User: The target is a bacterial DUF2442 domain-containing protein.

Target sequence: MHEVKNALYIKEYIIEIEFENGKKKRIDFKKFLYGEVFEPLNSLKKFKNFRIDKQLGTIVWDTGADFCPDFLYSYMEKIKESQVS

Starting nanobody, numbered sequentially along the chain: QVQLVESGGGLVQAGGSLRLACIASGRLFSGLAVAWFRQAPGKEREFVAAITASGRTTYYGESVKGRFTISRDNAKNTVYLQMNRLKPEDTAVYFCAASYLSRTGLTEPRGFVFWGQGTQVTVSS

Here is the predicted structure of the unmutated complex.
């Protein structure tokens, strides 16, 4: 139950997500922008054109993409030591 | 990043039951919606069932509604498909898939970014 209250574009593919409980996170969305639904958001013009859908409680794009708010809330920017190659 | 492996497929007589499991590796699985799709030879991939990341909302294809139940156990990184009263028409390769999507778009393959290899289910008459 971690709905998104607001979103603010920062730069590149980074958006600051504010949740209803007041927590704020800056998320780099680039790594998620693949597959048929998400690939169009590699266009920065489309990526920046987002809104908050109050019924879904999350960030949405007119391309049909959105992100589960619990995913956004649980996602942590972790150092990827095991994936360095 | 997330790997999905299906299990539980096999041969079963009409009227029988099977339980499929979609087992995920990766710590973000609890934040992903999961769906089952199936594909019979010569047919397009068909939506079977989906469950939101929280497990609170489920969706079913009309042909399986009332017979199949999707559920999830996030502690085990597993989503299950309980298939009851199986019919020969249920014969297909069953694929699990996962998506970042919240609640809409979960009935179409294009919304899913992680896919398993598929498991064969064969229902004999």
């Amino acid at each position: 139950m971690h709905e998104v209250k607001n979103a603010l574009y920062i730069k590149e593919y980074i958006i600051e997500i504010e949740f209803e409980n007041g927590k704020k996170k800056r998320i780099d969305f680039k790594k998620f922008l693949y597959g048929e639904v998400f690939e169009p958001l590699n266009s920065l013009k489309k990526f920046k054109n987002f809104r908050i859908d109050k019924q879904l409680g999350t960030i949405v794009w007119d391309t049909g993409a959105d992100f589960c708010p619990d995913f956004l809330y649980s996602y942590m920017e972790k150092i990827k030591e095991s994936q360095v190659s | 990043q997330v790997q999905l492996v299906e299990s539980g497929g096999g041969l079963v007589q009409a009227g029988g039951s099977l339980r499929l499991a979609c087992i995920a590796s990766g710590r973000l699985f609890s934040g992903l919606a999961v769906a089952w799709f199936r594909q019979a030879p010569g047919k397009e991939r068909e939506f079977v069932a989906a469950i939101t990341a929280s497990g609170r909302t489920t969706y079913y294809g009309e042909s399986v509604k009332g017979r199949f139940t999707i559920s999830r156990d996030n502690a085990k990184n597993t989503v299950y498909l309980q298939m009851n009263r199986l019919k020969p028409e249920d014969t297909a390769v069953y694929f699990c898939a996962a998506s970042y999507l919240s609640r809409t778009g979960l009935t179409e393959p294009r919304g899913f970014v992680f896919w398993g290899q598929g498991t064969q289910v064969t229902v004999s008459s």

Reply: Every structure and effect described here comes from computational prediction, with nothing measured.

User: What does R56Q/S99N/Y100V do to the nanobody?

Reply: It scores far below the parent, and no reliable pose emerges. In the parent, CDR3's Y100 lies against target F32, F38, F67 and F71 and hydrogen-bonds to target Y34. Valine is probably too small for that aromatic cluster, though the edits to R56, beside target M1, and S99, grazing target F38, may contribute.

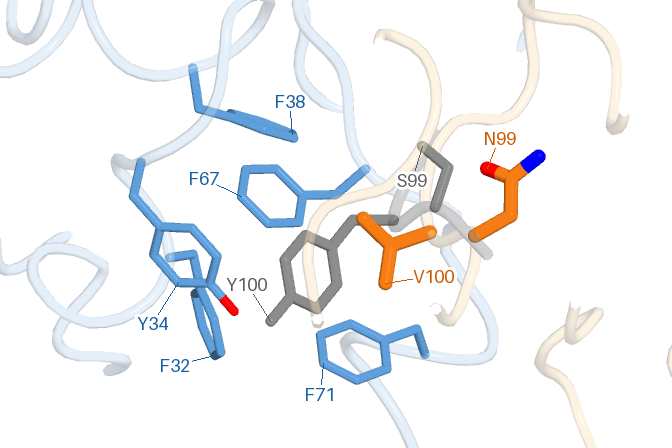
Y100V and S99N near target F32, Y34, F38, F67 and F71, with old side chains gray, new ones orange and target residues blue. Only one of the repeated predictions is pictured each time, with dashes for its possible hydrogen bonds; the discussion ignores those that don't recur across predictions.

User: And L32I alone, in CDR1?

Reply: Predicted binding is reduced, and the placement becomes uncertain. The parent's L32 only brushes target F71, so contacts explain little. Branching nearer the backbone might disturb the loop.

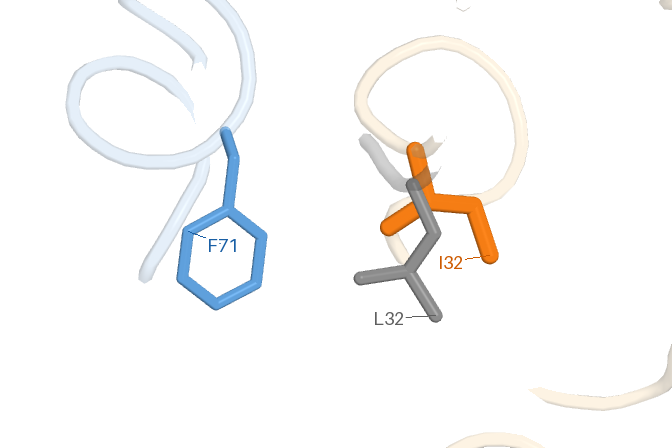
L32I beside target F71.

User: How does R56P/L101A/S102T fare?

Reply: The modelled interface deteriorates sharply, leaving no dependable pose. In CDR3, L101 covers target F38, A65 and D66, while S102 hydrogen-bonds to that aspartate. Alanine offers less nonpolar surface, threonine adds a branch and proline constrains CDR2, so any could be responsible.

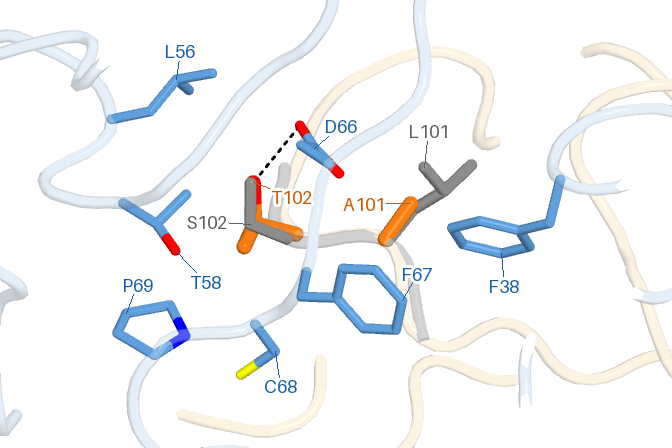
S102T and L101A near target F38, L56, T58 and D66.

User: What about S102D/R103Y?

Reply: This is a large predicted loss, without a trustworthy pose. Aspartate would put negative charge beside target D66, plausibly repelling it. The step also replaces R103, which rests on target L56 and hydrogen-bonds to the target's Q55 backbone.

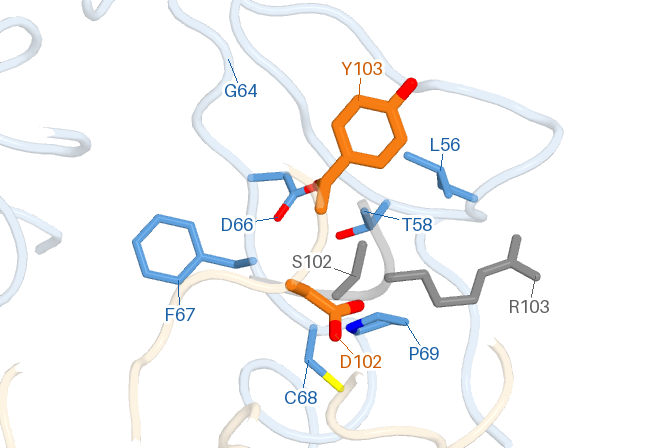
S102D and R103Y near target L56, T58, G64 and D66.

User: What happens with Y100R/L101S?

Reply: The calculation strongly disfavors it and cannot settle on a pose. Both original side chains meet target F38 within a largely nonpolar patch, which probably suits neither a charged arginine nor a small, polar serine.

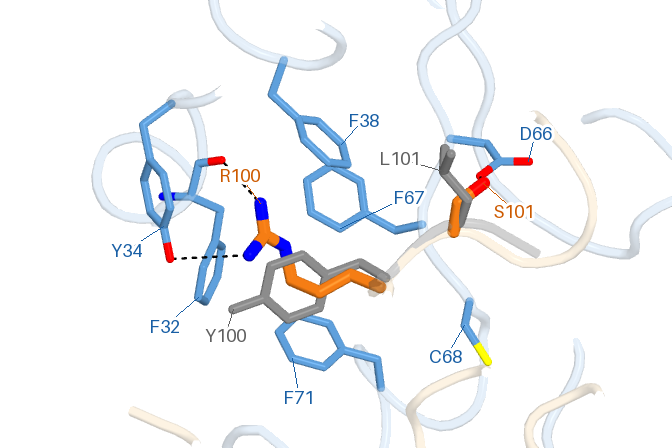
Y100R and L101S near target F32, Y34, F38, F67 and F71.

User: And G31W/L32F?

Reply: Predicted binding is greatly reduced. The parent's G31 grazes target C68 and F71, and its L32 grazes the same phenylalanine. Two rings may crowd this part of CDR1, but the new pose is too uncertain to tell.

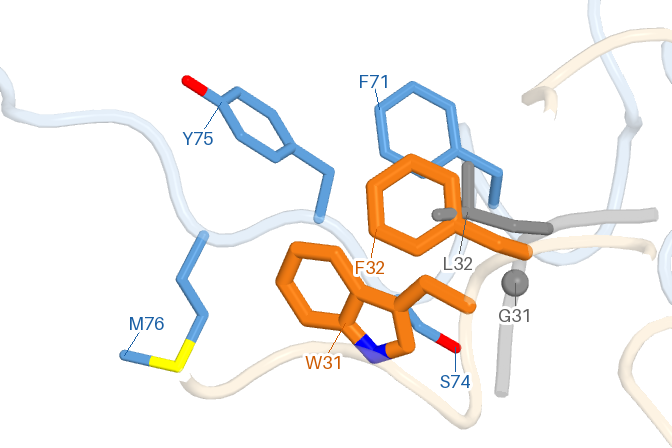
G31W and L32F near target F71, S74, Y75 and M76.

User: What does R27E/G111F give?

Reply: It scores below the parent, with no reliable placement. R27 in CDR1 has no lasting target contact, and G111 in CDR3 only skims target V37. Reversed charge or lost glycine flexibility could matter, but contacts don't settle it.

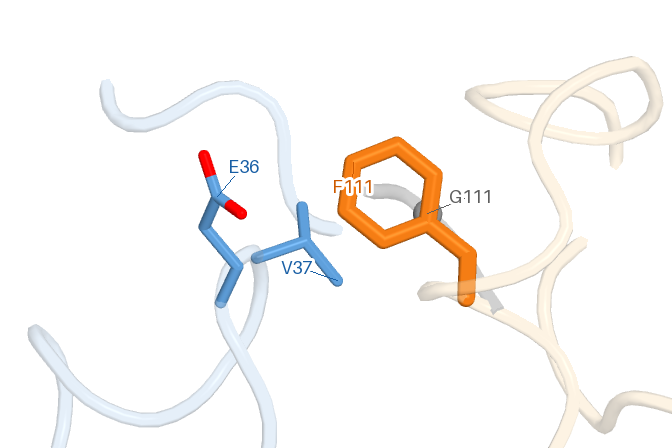
G111F near target E36 and V37.

User: How about L32Y/R56G?

Reply: The modelled interface deteriorates and its pose is unresolved. Tyrosine adds bulk near target F71, while glycine removes the side chain lying on target M1. Their effects cannot be separated.

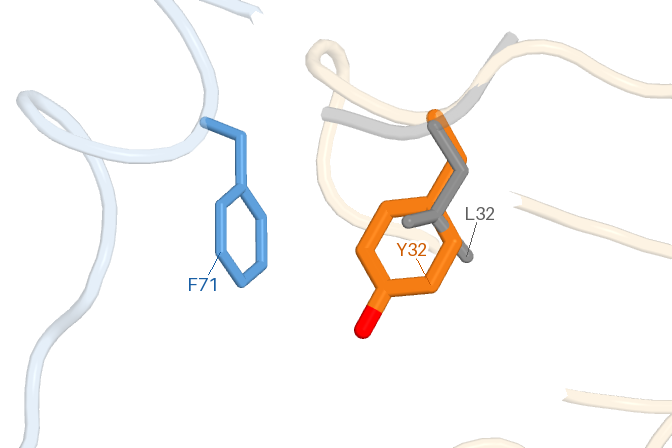
L32Y beside target F71.

User: And with a further edit, L32Y/R56G/L101S?

Reply: That is also a predicted loss against the parent, again without a dependable pose. Serine gives up the leucine surface that meets target F38 and A65, but the other two edits already lose without it, so its own cost is unclear.

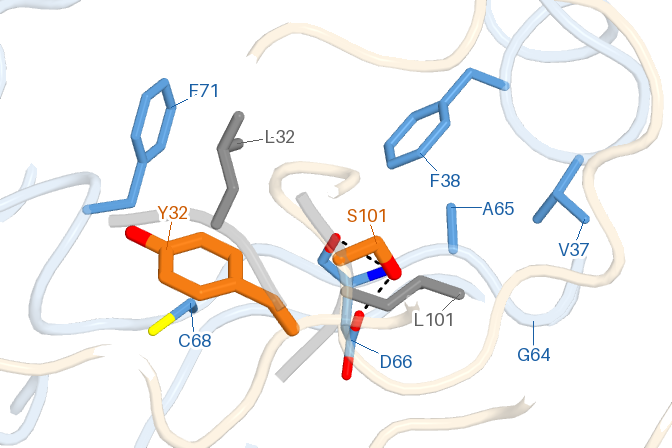
L101S and L32Y near target V37, F38, A65, D66 and F71.

User: What comes of Y100F/G105F?

Reply: Predicted binding is improved, and this becomes the parent. F100 gives up the hydrogen bond to target Y34 but keeps its contacts with the four target phenylalanines and its backbone pairing with target C68, so the hydroxyl seems dispensable. Where G105 had no steady contact, F105 lies on target V37 and G64, and binder L101 now reaches that valine too. Broader nonpolar contact may explain the gain, though neither edit is isolated.

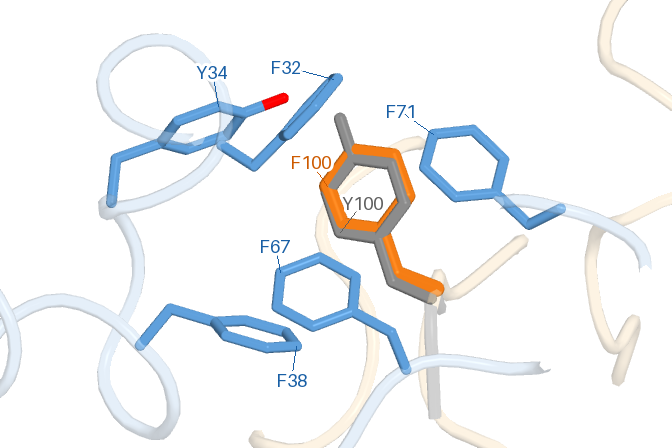
Y100F among target F32, Y34, F38, F67 and F71.

User: What about A53G, in CDR2?

Reply: It scores above the parent and is carried forward. Alanine and glycine both just graze target C68, so the contacts offer no explanation. Glycine may let the loop settle more comfortably.

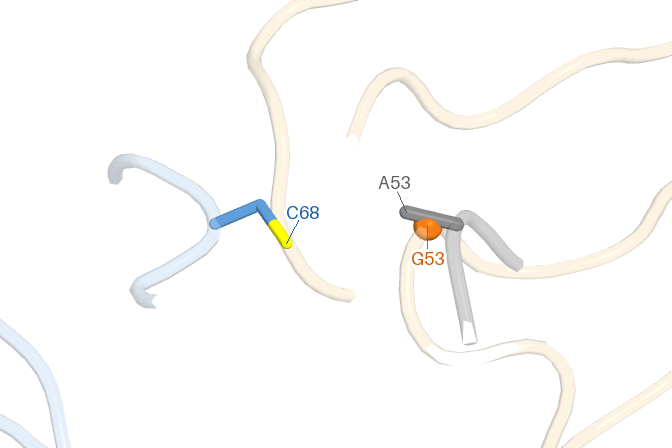
A53G near target C68.

User: And T57I/S99T/S102N?

Reply: The modelled interface improves, and all three edits join the parent. N102 retains serine's backbone hydrogen bond to target D66 and its contact with target C68, and adds packing on target T58 and D66. The longer, neutral side chain plausibly fills this site better. Credit is uncertain, because T99 newly brushes target F38 and CDR2 position 57 also changes, though without steady contact before or after.

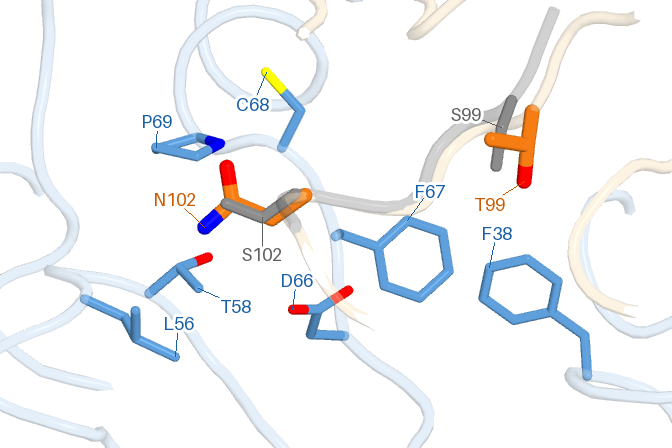
S102N and S99T near target F38, T58, D66 and C68.

User: How does R56Y/L101K/R110M do?

Reply: It is strongly disfavored by the calculation. K101 forms a salt bridge with target D66 and stays on target V37 and F38, but loses leucine's contact with target A65. Nearby, binder R103 leaves target L56, T104 loses its hydrogen bond to the target's G64 backbone, and F105 leaves target V37, suggesting that CDR3 shifts. Y56 also has a looser hold on target M1, while M110 keeps arginine's packing on target E36.

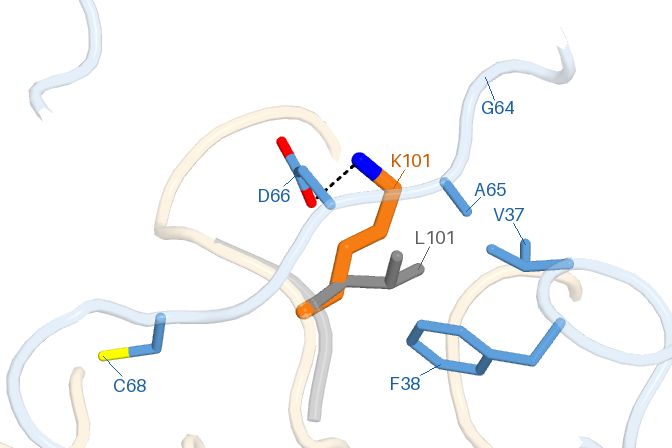
L101K near target V37, F38, A65 and D66.

User: What about L28F/L32H/F114L?

Reply: The result is a large predicted loss. In CDR1, F28 extends leucine's contacts from target F71 and Y75 to S74 and M76, and H32 stays on target F71. In CDR3, however, L114 hardly reaches target Y34, where phenylalanine sat firmly, and N102 loses packing on target D66. The missing ring or the more polar histidine may outweigh the added contacts.

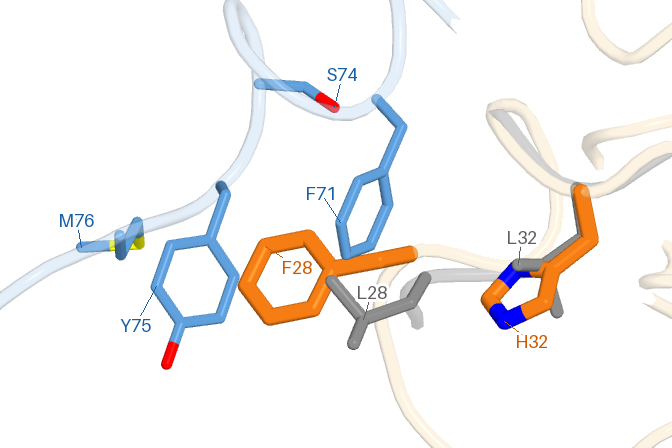
L28F and L32H near target F71, S74, Y75 and M76.

User: And S54R/F100V?

Reply: This scores far below the parent and yields no credible pose. F100 spans target F32, Y34, F38, F67 and F71, which valine is unlikely to manage, echoing the first step. Arginine in CDR2, where S54 skims target C68 and D70, could also contribute.

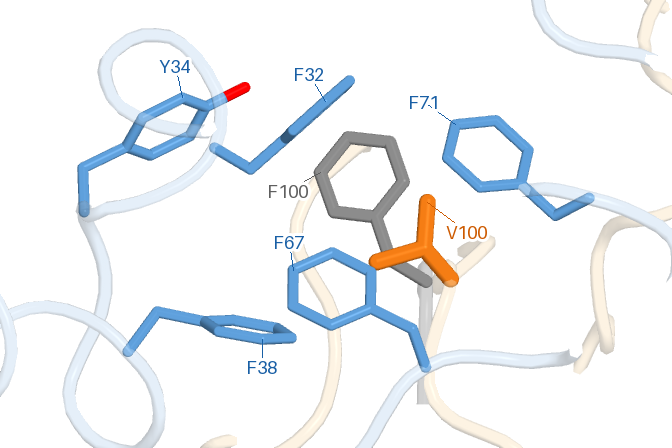
F100V among target F32, Y34, F38, F67 and F71.

User: What if two starting residues return, with F100Y/N102S?

Reply: Predicted binding is reduced. Y100 keeps the four target phenylalanines but no longer packs on target Y34. S102 keeps its backbone hydrogen bond while losing packing on target T58, D66 and C68. This supports F100 and N102 as a pair, without showing which matters more.

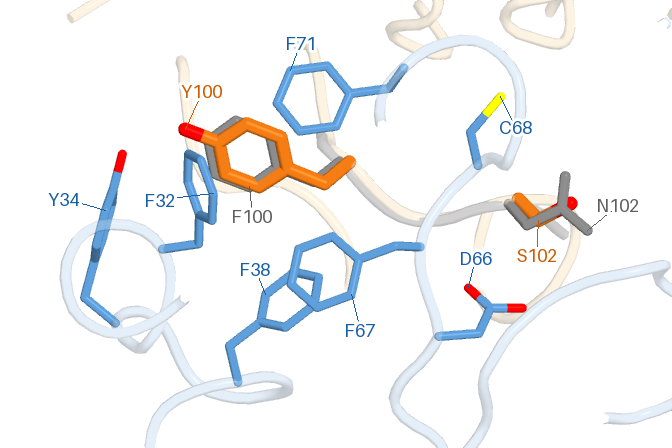
F100Y and N102S near target Y34, F38, D66 and C68.

User: What does R27V/F112Y do?

Reply: It brings a predicted gain and becomes the parent. Neither position, in CDR1 and CDR3 respectively, steadily touches the target before or after. Any benefit is presumably indirect, perhaps through loop shape.

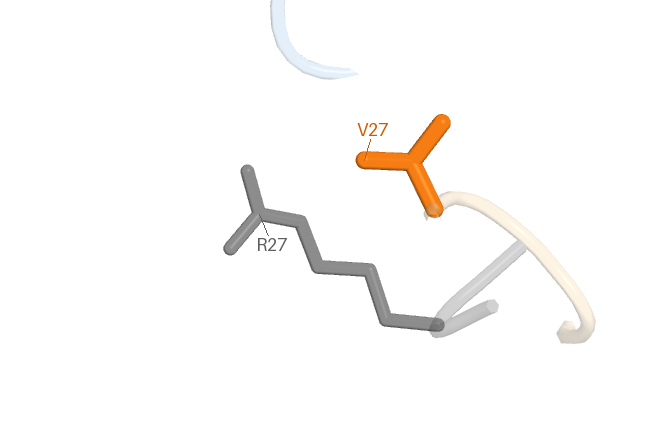
R27V, with no target residue close enough to be drawn.

User: How about L28H/S30G?

Reply: Predicted binding is essentially unchanged, so the parent stays. H28 gives up leucine's contacts with target F71 and Y75, while G30 keeps only serine's light touch on target S74. That suggests this edge of CDR1 contributes little, unless the edits offset each other.

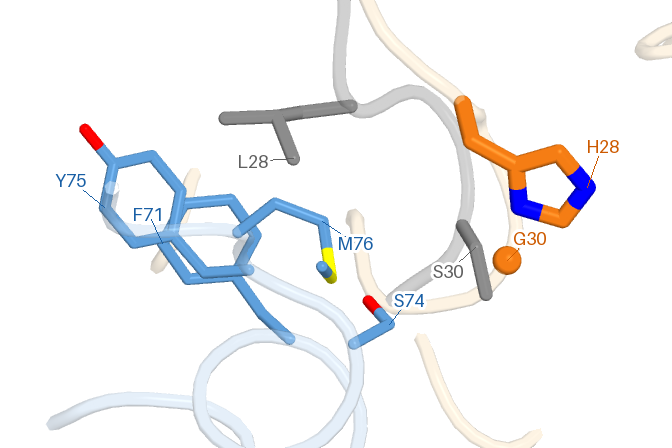
L28H and S30G near target F71, S74, Y75 and M76.

User: And S30L/R56M/L101R?

Reply: The modelled interface deteriorates sharply. R101 gains a salt bridge with target D66 and a hydrogen bond to the target's G64 backbone, but leaves target A65. Binder F100 loses packing on target Y34, and N102 on target D66 and C68. L30 merely grazes target F71, and M56 loses arginine's faint contact with target M1. As with lysine, the new charge pair may come at its neighbors' expense, although neither is tested alone.

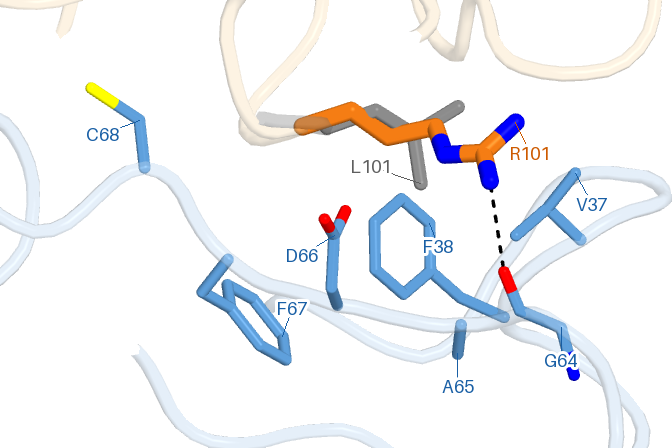
L101R near target V37, F38, G64, A65 and D66.

User: Which design is best overall?

Reply: The one carrying R27V/A53G/T57I/S99T/Y100F/S102N/G105F/F112Y, which scores far above the start and has a confidently predicted interface.

Final sequence: QVQLVESGGGLVQAGGSLRLACIASGVLFSGLAVAWFRQAPGKEREFVAAITGSGRITYYGESVKGRFTISRDNAKNTVYLQMNRLKPEDTAVYFCAATFLNRTFLTEPRGYVFWGQGTQVTVSS

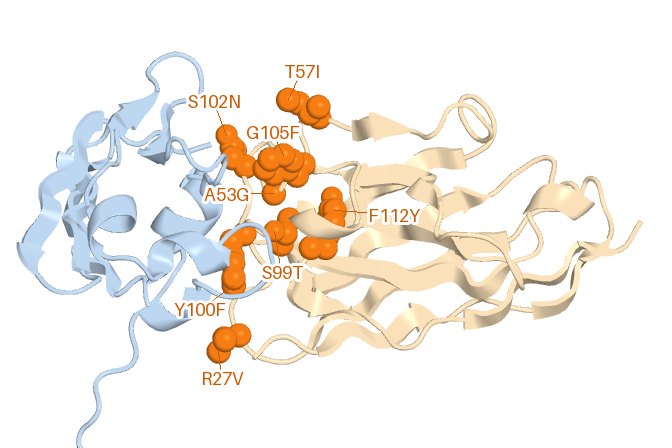
The whole final complex, with the target pale blue, the binder pale orange and side chains that differ from the start as orange spheres.

User: What does this target want from a binder?

Reply: The predictions favor an interface carried by CDR3. An aromatic ring at binder position 100, with phenylalanine in the best design, meets target F32, Y34, F38, F67 and F71, while its backbone pairs with target C68. Nonpolar L101 and F105 cover the patch around target V37. Neutral, polar N102 and T104, together with the R103 backbone, hydrogen-bond to target D66. At the edges, R103 rests on target L56, R110 forms a salt bridge with target E36, and V113 and F114 lie on target Y34. Outside CDR3, the calculation favors glycine at 53 and leucine at 32, while position 28 appears more tolerant.

Disfavored designs carry valine or arginine at 100, small or positively charged residues at 101, aspartate at 102, or replacements for L32. Most of that evidence comes from combined edits, so individual blame is tentative. Added salt bridges to target D66 bring no predicted gain in designs that lose the surrounding packing.